Researcher: The target is the trafficking protein particle complex subunit from Alveolata.

Target sequence: MARVLEHLPFQAPVWRSATTHQPHVNVLVIVAKGDCPIYEADLTPPGKRTDTSHLNQFVIHTALDLVDEIVWTTQSMYLRQVDKFNELMVSAWVTAGHIRLMLLHTHRNEDAIGKFFRELNELYTKLLANPFYEINRPICSPSFDQKVRQAARRHLS

Starting minibinder: PSRETKVLAKKLARYMRRLEEDKAADPGLSQKFLDQAYALIVQIARELDASIDRDEAREYKRTGIPPNS

Computed backbone of the complex, before any changes:
Amino acid sequence: MARVLEHLPFQAPVWRSATTHQPHVNVLVIVAKGDCPIYEADLTPPGKRTDTSHLNQFVIHTALDLVDEIVWTTQSMYLRQVDKFNELMVSAWVTAGHIRLMLLHTHRNEDAIGKFFRELNELYTKLLANPFYEINRPICSPSFDQKVRQAARRHLS
Amino acid sequence: PSRETKVLAKKLARYMRRLEEDKAADPGLSQKFLDQAYALIVQIARELDASIDRDEAREYKRTGIPPNS
């Protein structure tokens, strides 16, 4: 009778339903200071739907609160997995400028995720060298988007 | 309670709070999203209940006093 599940303020839709994860999810969100998303990309392989986009934002934004707590406890930029729901995971990287790279994914290889983030960090650093880019503003560069997608194909396949 | 149980309880509270904030900010959230969010929260609650069961089993083994179940 003291079960937490039975005291939720809503009925579970299905007790034995499949997990909410998708077999191949890769969603990148780059978040600047003030919790302002500056870049979003669905890097999921072709043919996958984006009908979970609102759920993806829900999970990523909730995990961002965890990132903001964890960042004060470590000197590492790569925070690794910060949240997990069966096979669905959130991994994070925090740049020196407090830009949060958030990846919602189903990969189990944190080394590959780390290499992806390291390449993204380099791409972002090069973007900052552009005198016409204003820090913390949306990233609208097609070249940046293309390079992000290429990096994803190299590391997240 | 164990560390695992404390972590799961905080995670449950965090996701429930975020959902209430999202519902308050956008009353027109789709039923598909709400079902998916509820399913995630149910997963956390199941993990928390399992962690509590493990804590109670450890306490019973240590003390010989059965849990209230």

Modeller: Every structure and binding effect discussed here is a computational prediction, not a measurement.

Researcher: Is binding tighter or looser after A50Q, in the binder's second helix?

Modeller: Neither, really, in the prediction. The alanine only grazes target R3, and glutamine finds no lasting partner. Binder D49 loses its salt bridge to R3 at no evident cost. The starting design remains the parent sequence, the best so far, on which each candidate builds.

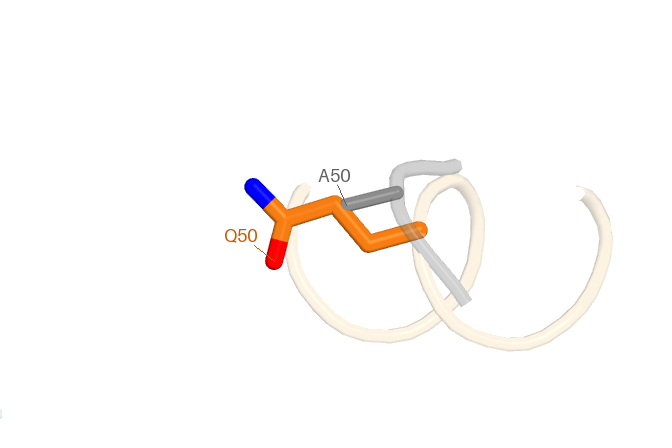
A50Q, with the old side chain gray and the new orange; target residues, otherwise blue, are too distant to appear. Dashes in these pictures mark polar contacts in a single prediction; only those that persist from model to model count as bonds in the text.

Researcher: Does F33M, also in helix 2, bind more or less avidly than the parent sequence?

Modeller: Far less avidly, as modelled. Phenylalanine rests against H54, L55 and F58 on a target helix, while methionine keeps only H54. A flexible chain probably fills this site less well than a flat ring.

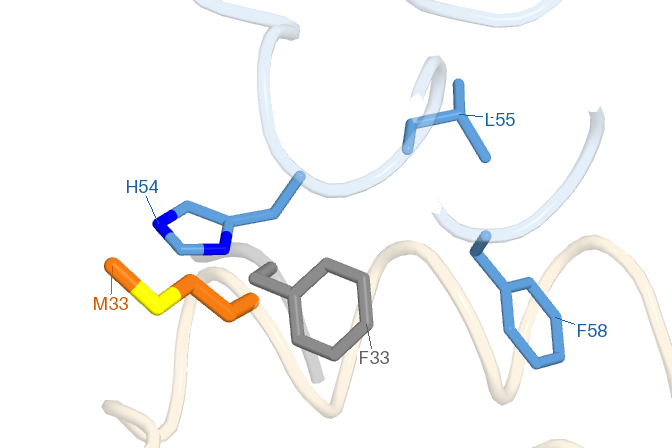
F33M beside target H54, L55 and F58.

Researcher: What consequence does L29Y/F33N/Q36L have for binding?

Modeller: Predicted binding becomes weaker. Y29, in the binder's loop, adds a hydrogen bond to target H54, but N33 loses target L55 and F58, and L36 scarcely reaches L55, which glutamine contacts. Lost hydrophobic packing may outweigh the new bond.

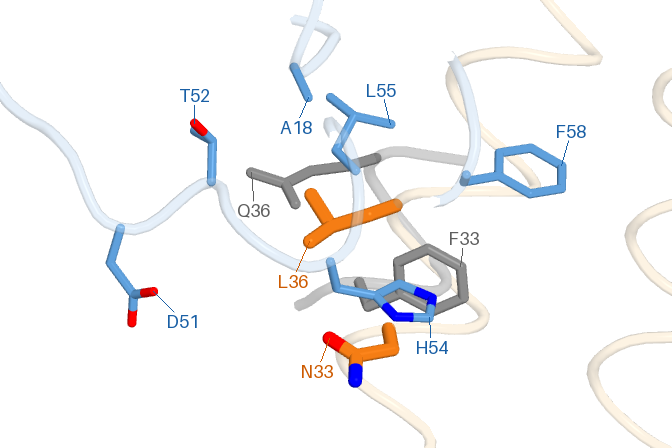
Q36L and F33N near target D51, H54, L55 and F58.

Researcher: Tighter or looser after R14L/Q36R/R46M?

Modeller: Much looser, by prediction. In binder helix 1, L14 still meets target L66 but cannot form arginine's salt bridge to E69. In helix 2, R36 keeps target L55, while M46 keeps L5 and loses W15. The cost cannot be assigned to one mutation.

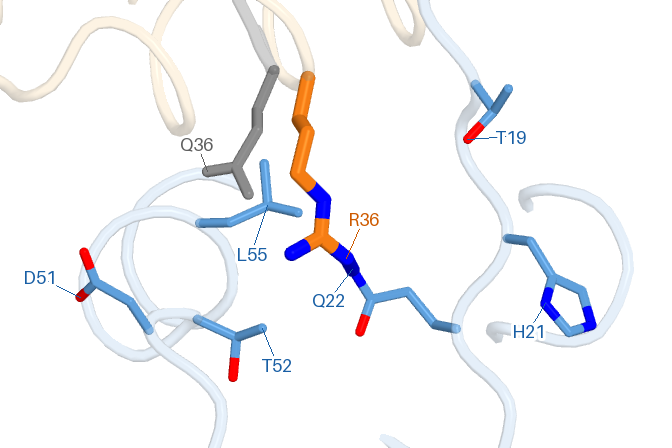
Q36R near target D51, T52 and L55.

Researcher: Does K11I/R18Q/L29A bind more or less avidly?

Modeller: Far less avidly in the prediction, which cannot place this candidate reliably. In the parent sequence, K11 and R18 of helix 1 pair with target D83 and D65, and L29 touches target H54. Removing charges that face acidic residues is a plausible cause.

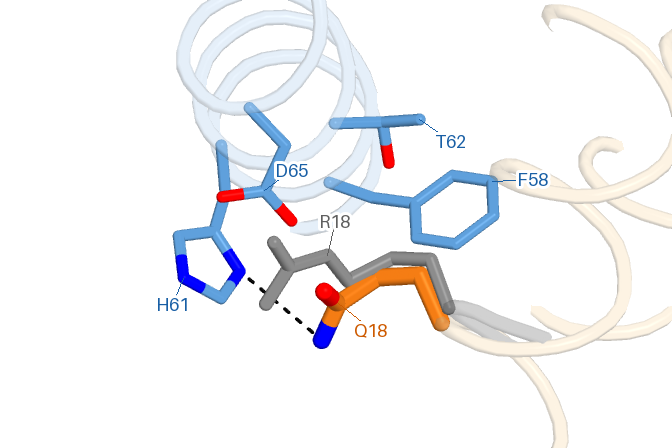
R18Q with target F58, H61, T62 and D65.

Researcher: What does L12W/L40K/I41M do to binding?

Modeller: Computed binding weakens, and the binder shifts. In helix 1, W12 spreads over target V4, L8, P9 and F10, where leucine hardly engages. In helix 2, however, K40 trades target L55 and F58 for a hydrogen bond to the K84 backbone, and M41 loses target L8. The shift may offset tryptophan's added contact.

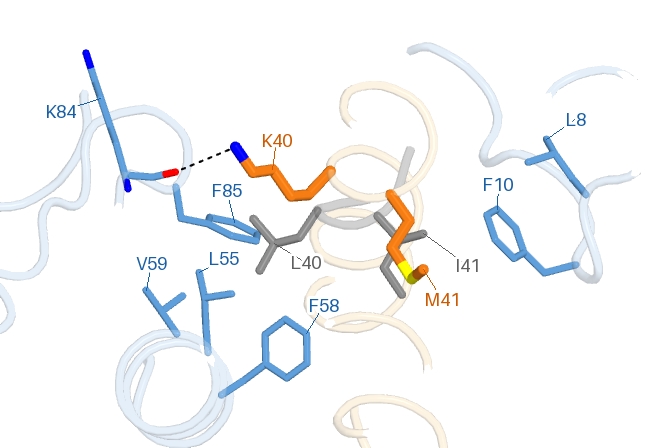
L40K and I41M among target L8, F10, L55, F58, K84 and F85.

Researcher: Tighter or looser after D22W/V42I/D49N?

Modeller: Tighter, as predicted, so this becomes the parent sequence. In helix 1, D22 only skims target F58, whereas tryptophan lies against Q57 and F58. In helix 2, I42 keeps target F10 and exchanges L5 for W15. N49 retains a hydrogen bond to the target's V4 backbone but loses the one to L5 and the R3 salt bridge. A ring replacing a charge beside F58 could explain the gain, though no candidate isolates it.

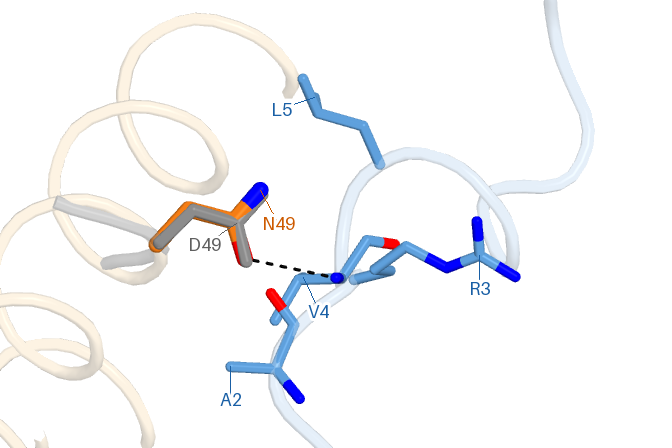
D49N beside target A2, R3, V4 and L5.

Researcher: Does F33I bind more or less avidly than this new parent sequence?

Modeller: Far less avidly, the prediction says. Isoleucine keeps target H54 but loses L55 and F58, and binder W22 slips off target Q57. Being hydrophobic is apparently not enough at this position.

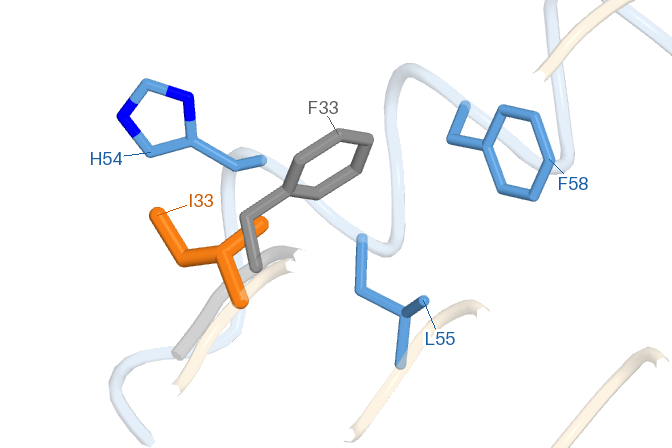
F33I with target H54, L55 and F58.

Researcher: What consequence does F33L have?

Modeller: Modelled binding becomes much weaker. Leucine branches differently from isoleucine, yet it too reaches only target H54, which suggests the ring's shape matters. Binder K32 also loses its salt bridge to target D51.

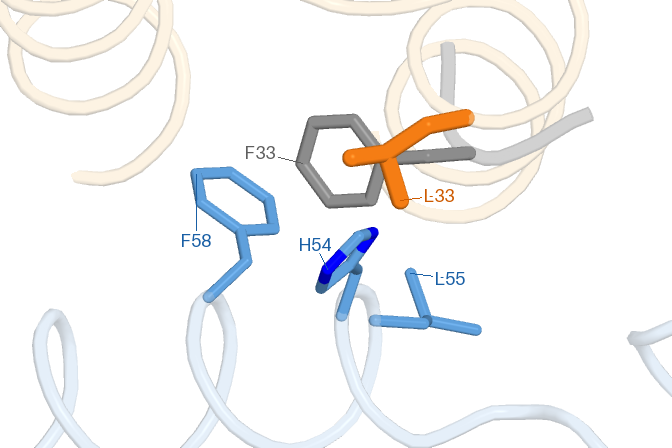
F33L with target H54, L55 and F58.

Researcher: Tighter or looser after F33S/D35L/R46K, all in helix 2?

Modeller: Much looser, as computed. Serine hydrogen-bonds to target H54 but supplies none of the ring's packing. L35, replacing an unengaged aspartate, merely brushes target V14 and W15, and position 46 moves from target L5 to M1. Losing the ring may well dominate.

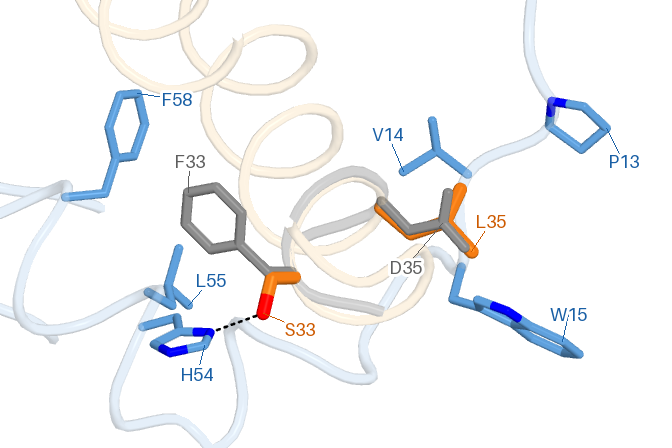
F33S and D35L with target V14, W15, H54, L55 and F58.

Researcher: Does R18E/F33L/I52A bind more or less avidly?

Modeller: Far less avidly by prediction, with no dependable bound arrangement. F33L is already costly alone, and E18 would put a negative charge where arginine pairs with target D65. The replaced I52, in helix 2, has only marginal contact with target V4.

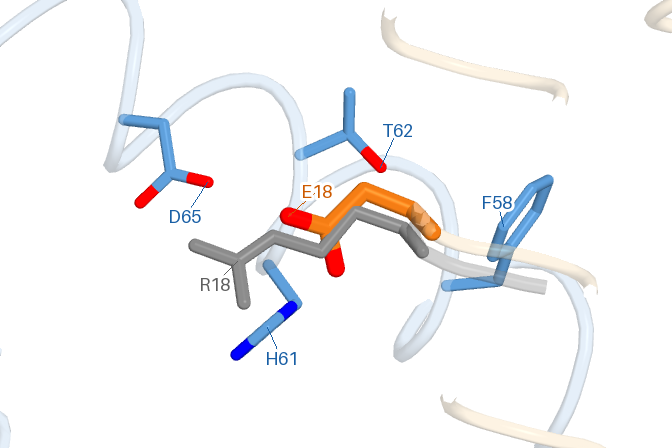
R18E near target F58, H61, T62 and D65.

Researcher: How does A39G/L48R/S69T affect binding?

Modeller: Expected binding becomes much weaker. In helix 2, G39 gives up target W15, and R48 largely loses leucine's hold on target V4. At the binder's end, T69 drops a faint contact with target M1. Lost nonpolar packing and glycine's tendency to loosen helices may both contribute.

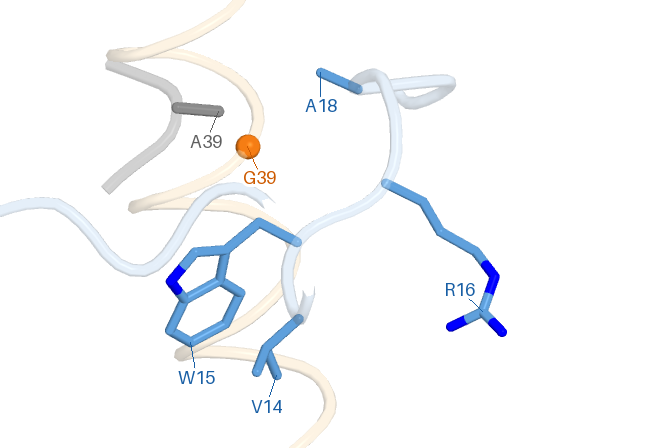
A39G near target V14, W15, R16 and A18.

Researcher: Tighter or looser after A39Y?

Modeller: Neither, really, as modelled. Tyrosine sits against target P13 instead of alanine's partner W15, perhaps an even trade along that loop. The parent sequence keeps alanine.

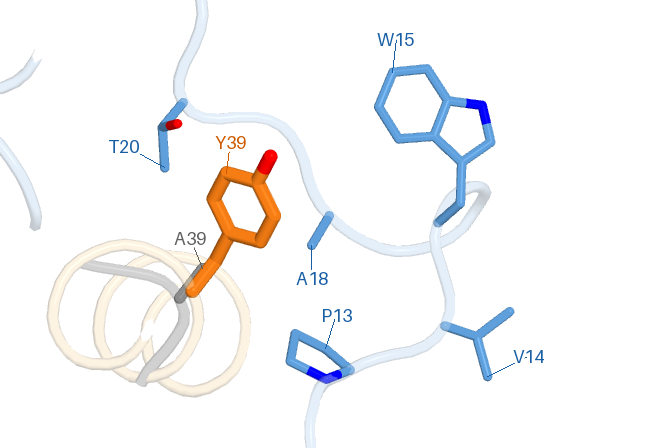
A39Y near target P13, V14 and W15.

Researcher: Does R18K, in helix 1, bind more or less avidly?

Modeller: More avidly, in the prediction, and it joins the parent sequence. Like arginine, lysine lies against target F58 and T62 and forms a salt bridge with D65. The unchanged contacts do not explain the gain.

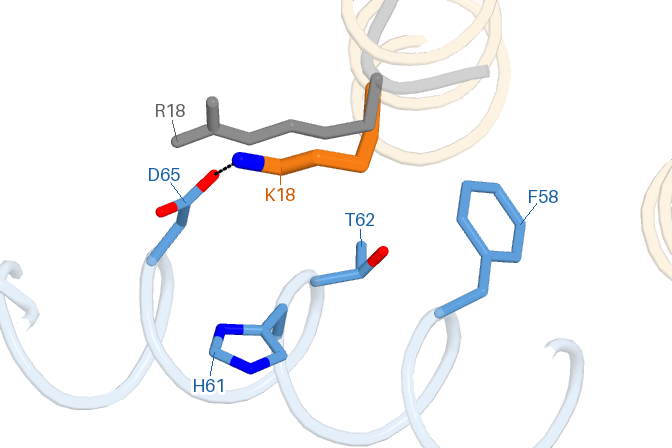
R18K with target F58, H61, T62 and D65.

Researcher: What consequence does L40N/I41L/E47M, in helix 2, have?

Modeller: Essentially none; predicted binding is unchanged, and the parent sequence stays. N40 keeps target F85 and adds hydrogen bonds to N86, position 41 switches from target F10 to F85, and position 47 still only grazes N86. Binder R14 takes over from K11 in pairing with target D83. Gains and losses seem to cancel.

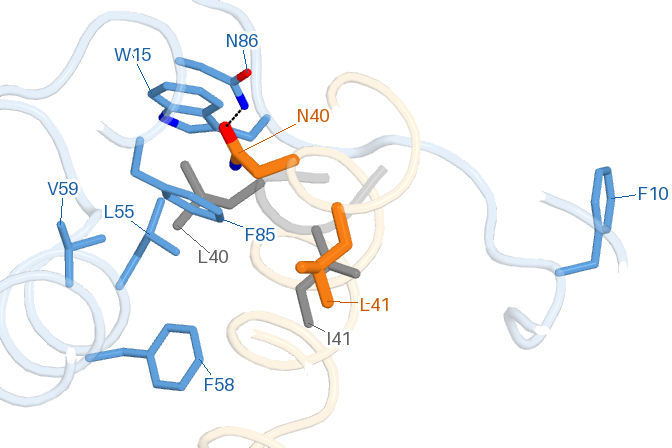
L40N and I41L among target F10, F58, F85 and N86.

Researcher: Tighter or looser after F33L/D53L/E56D?

Modeller: Much looser, by prediction, and the binder's placement is uncertain. Besides removing the F33 ring, this candidate takes away the helix 2 charge at D53 that pairs with target R3. Binder E56 has no stable contact to lose.

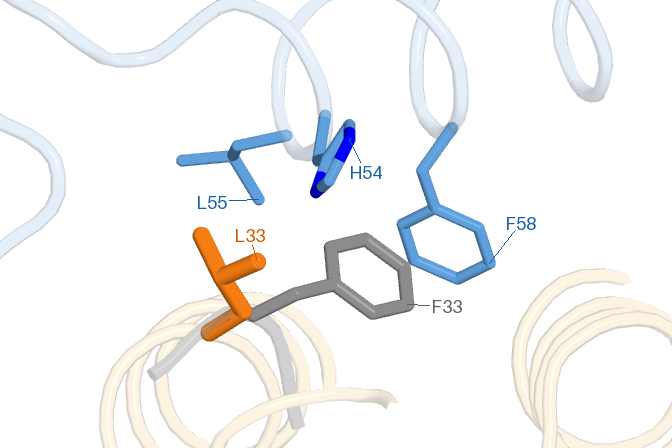
F33L beside target H54, L55 and F58.

Researcher: Does F33W/A39P/Q43R bind more or less avidly?

Modeller: Far less avidly, as computed. W33 reaches target H54 and F58 but misses L55, and R43 loses glutamine's hydrogen bond to target S17. P39 still touches target W15, but proline may distort helix 2, so tryptophan cannot be singled out.

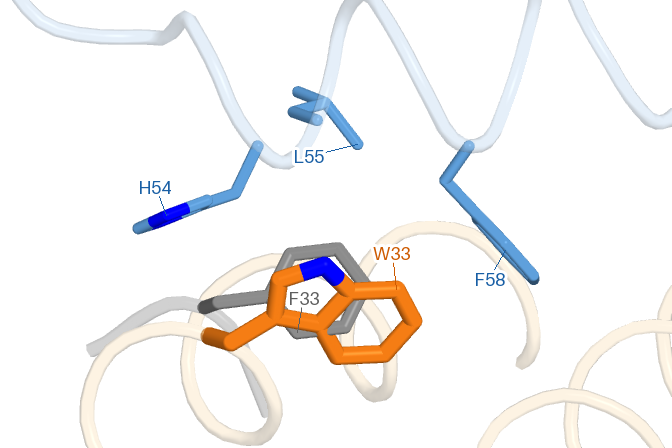
F33W beside target H54, L55 and F58.

Researcher: Which design is best overall?

Modeller: The one carrying R18K/D22W/V42I/D49N, predicted to bind far better than the start.

Final sequence: PSRETKVLAKKLARYMRKLEEWKAADPGLSQKFLDQAYALIIQIARELNASIDRDEAREYKRTGIPPNS

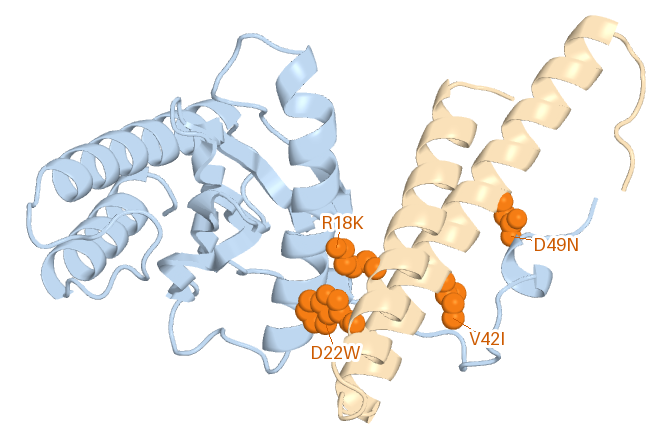
The final complex, with the target pale blue, the binder pale orange and the R18K/D22W/V42I/D49N side chains as orange spheres.

Researcher: What does this target want from a binder?

Modeller: The predictions favor hydrophobic cover around target F58, supplied by binder Y15, L19, W22, F33 and A37. Phenylalanine at 33 has the clearest support, as no replacement tried is seen to span target H54, L55 and F58.

Around that core, they favor complementary charges: binder K11, R14, K18 and K32 opposite target D83, E69, D65 and D51, and binder D53 opposite target R3. Lysine is preferred to arginine at 18. Binder I41, I42, A45 and L48 offer nonpolar surface to target V4, L5 and F10, while binder N49 hydrogen-bonds to the V4 backbone. Binder L40 and I44 cover target F85.

Tyrosine is tolerated at 39, as is asparagine at 40 in the combination tried. The predictions argue against aliphatic or small polar residues at 33. Less certainly, because these mutations come in groups, they also disfavor removing the positive charges at 14 and 18, adding them at 40 or 48, and placing glycine or proline at 39.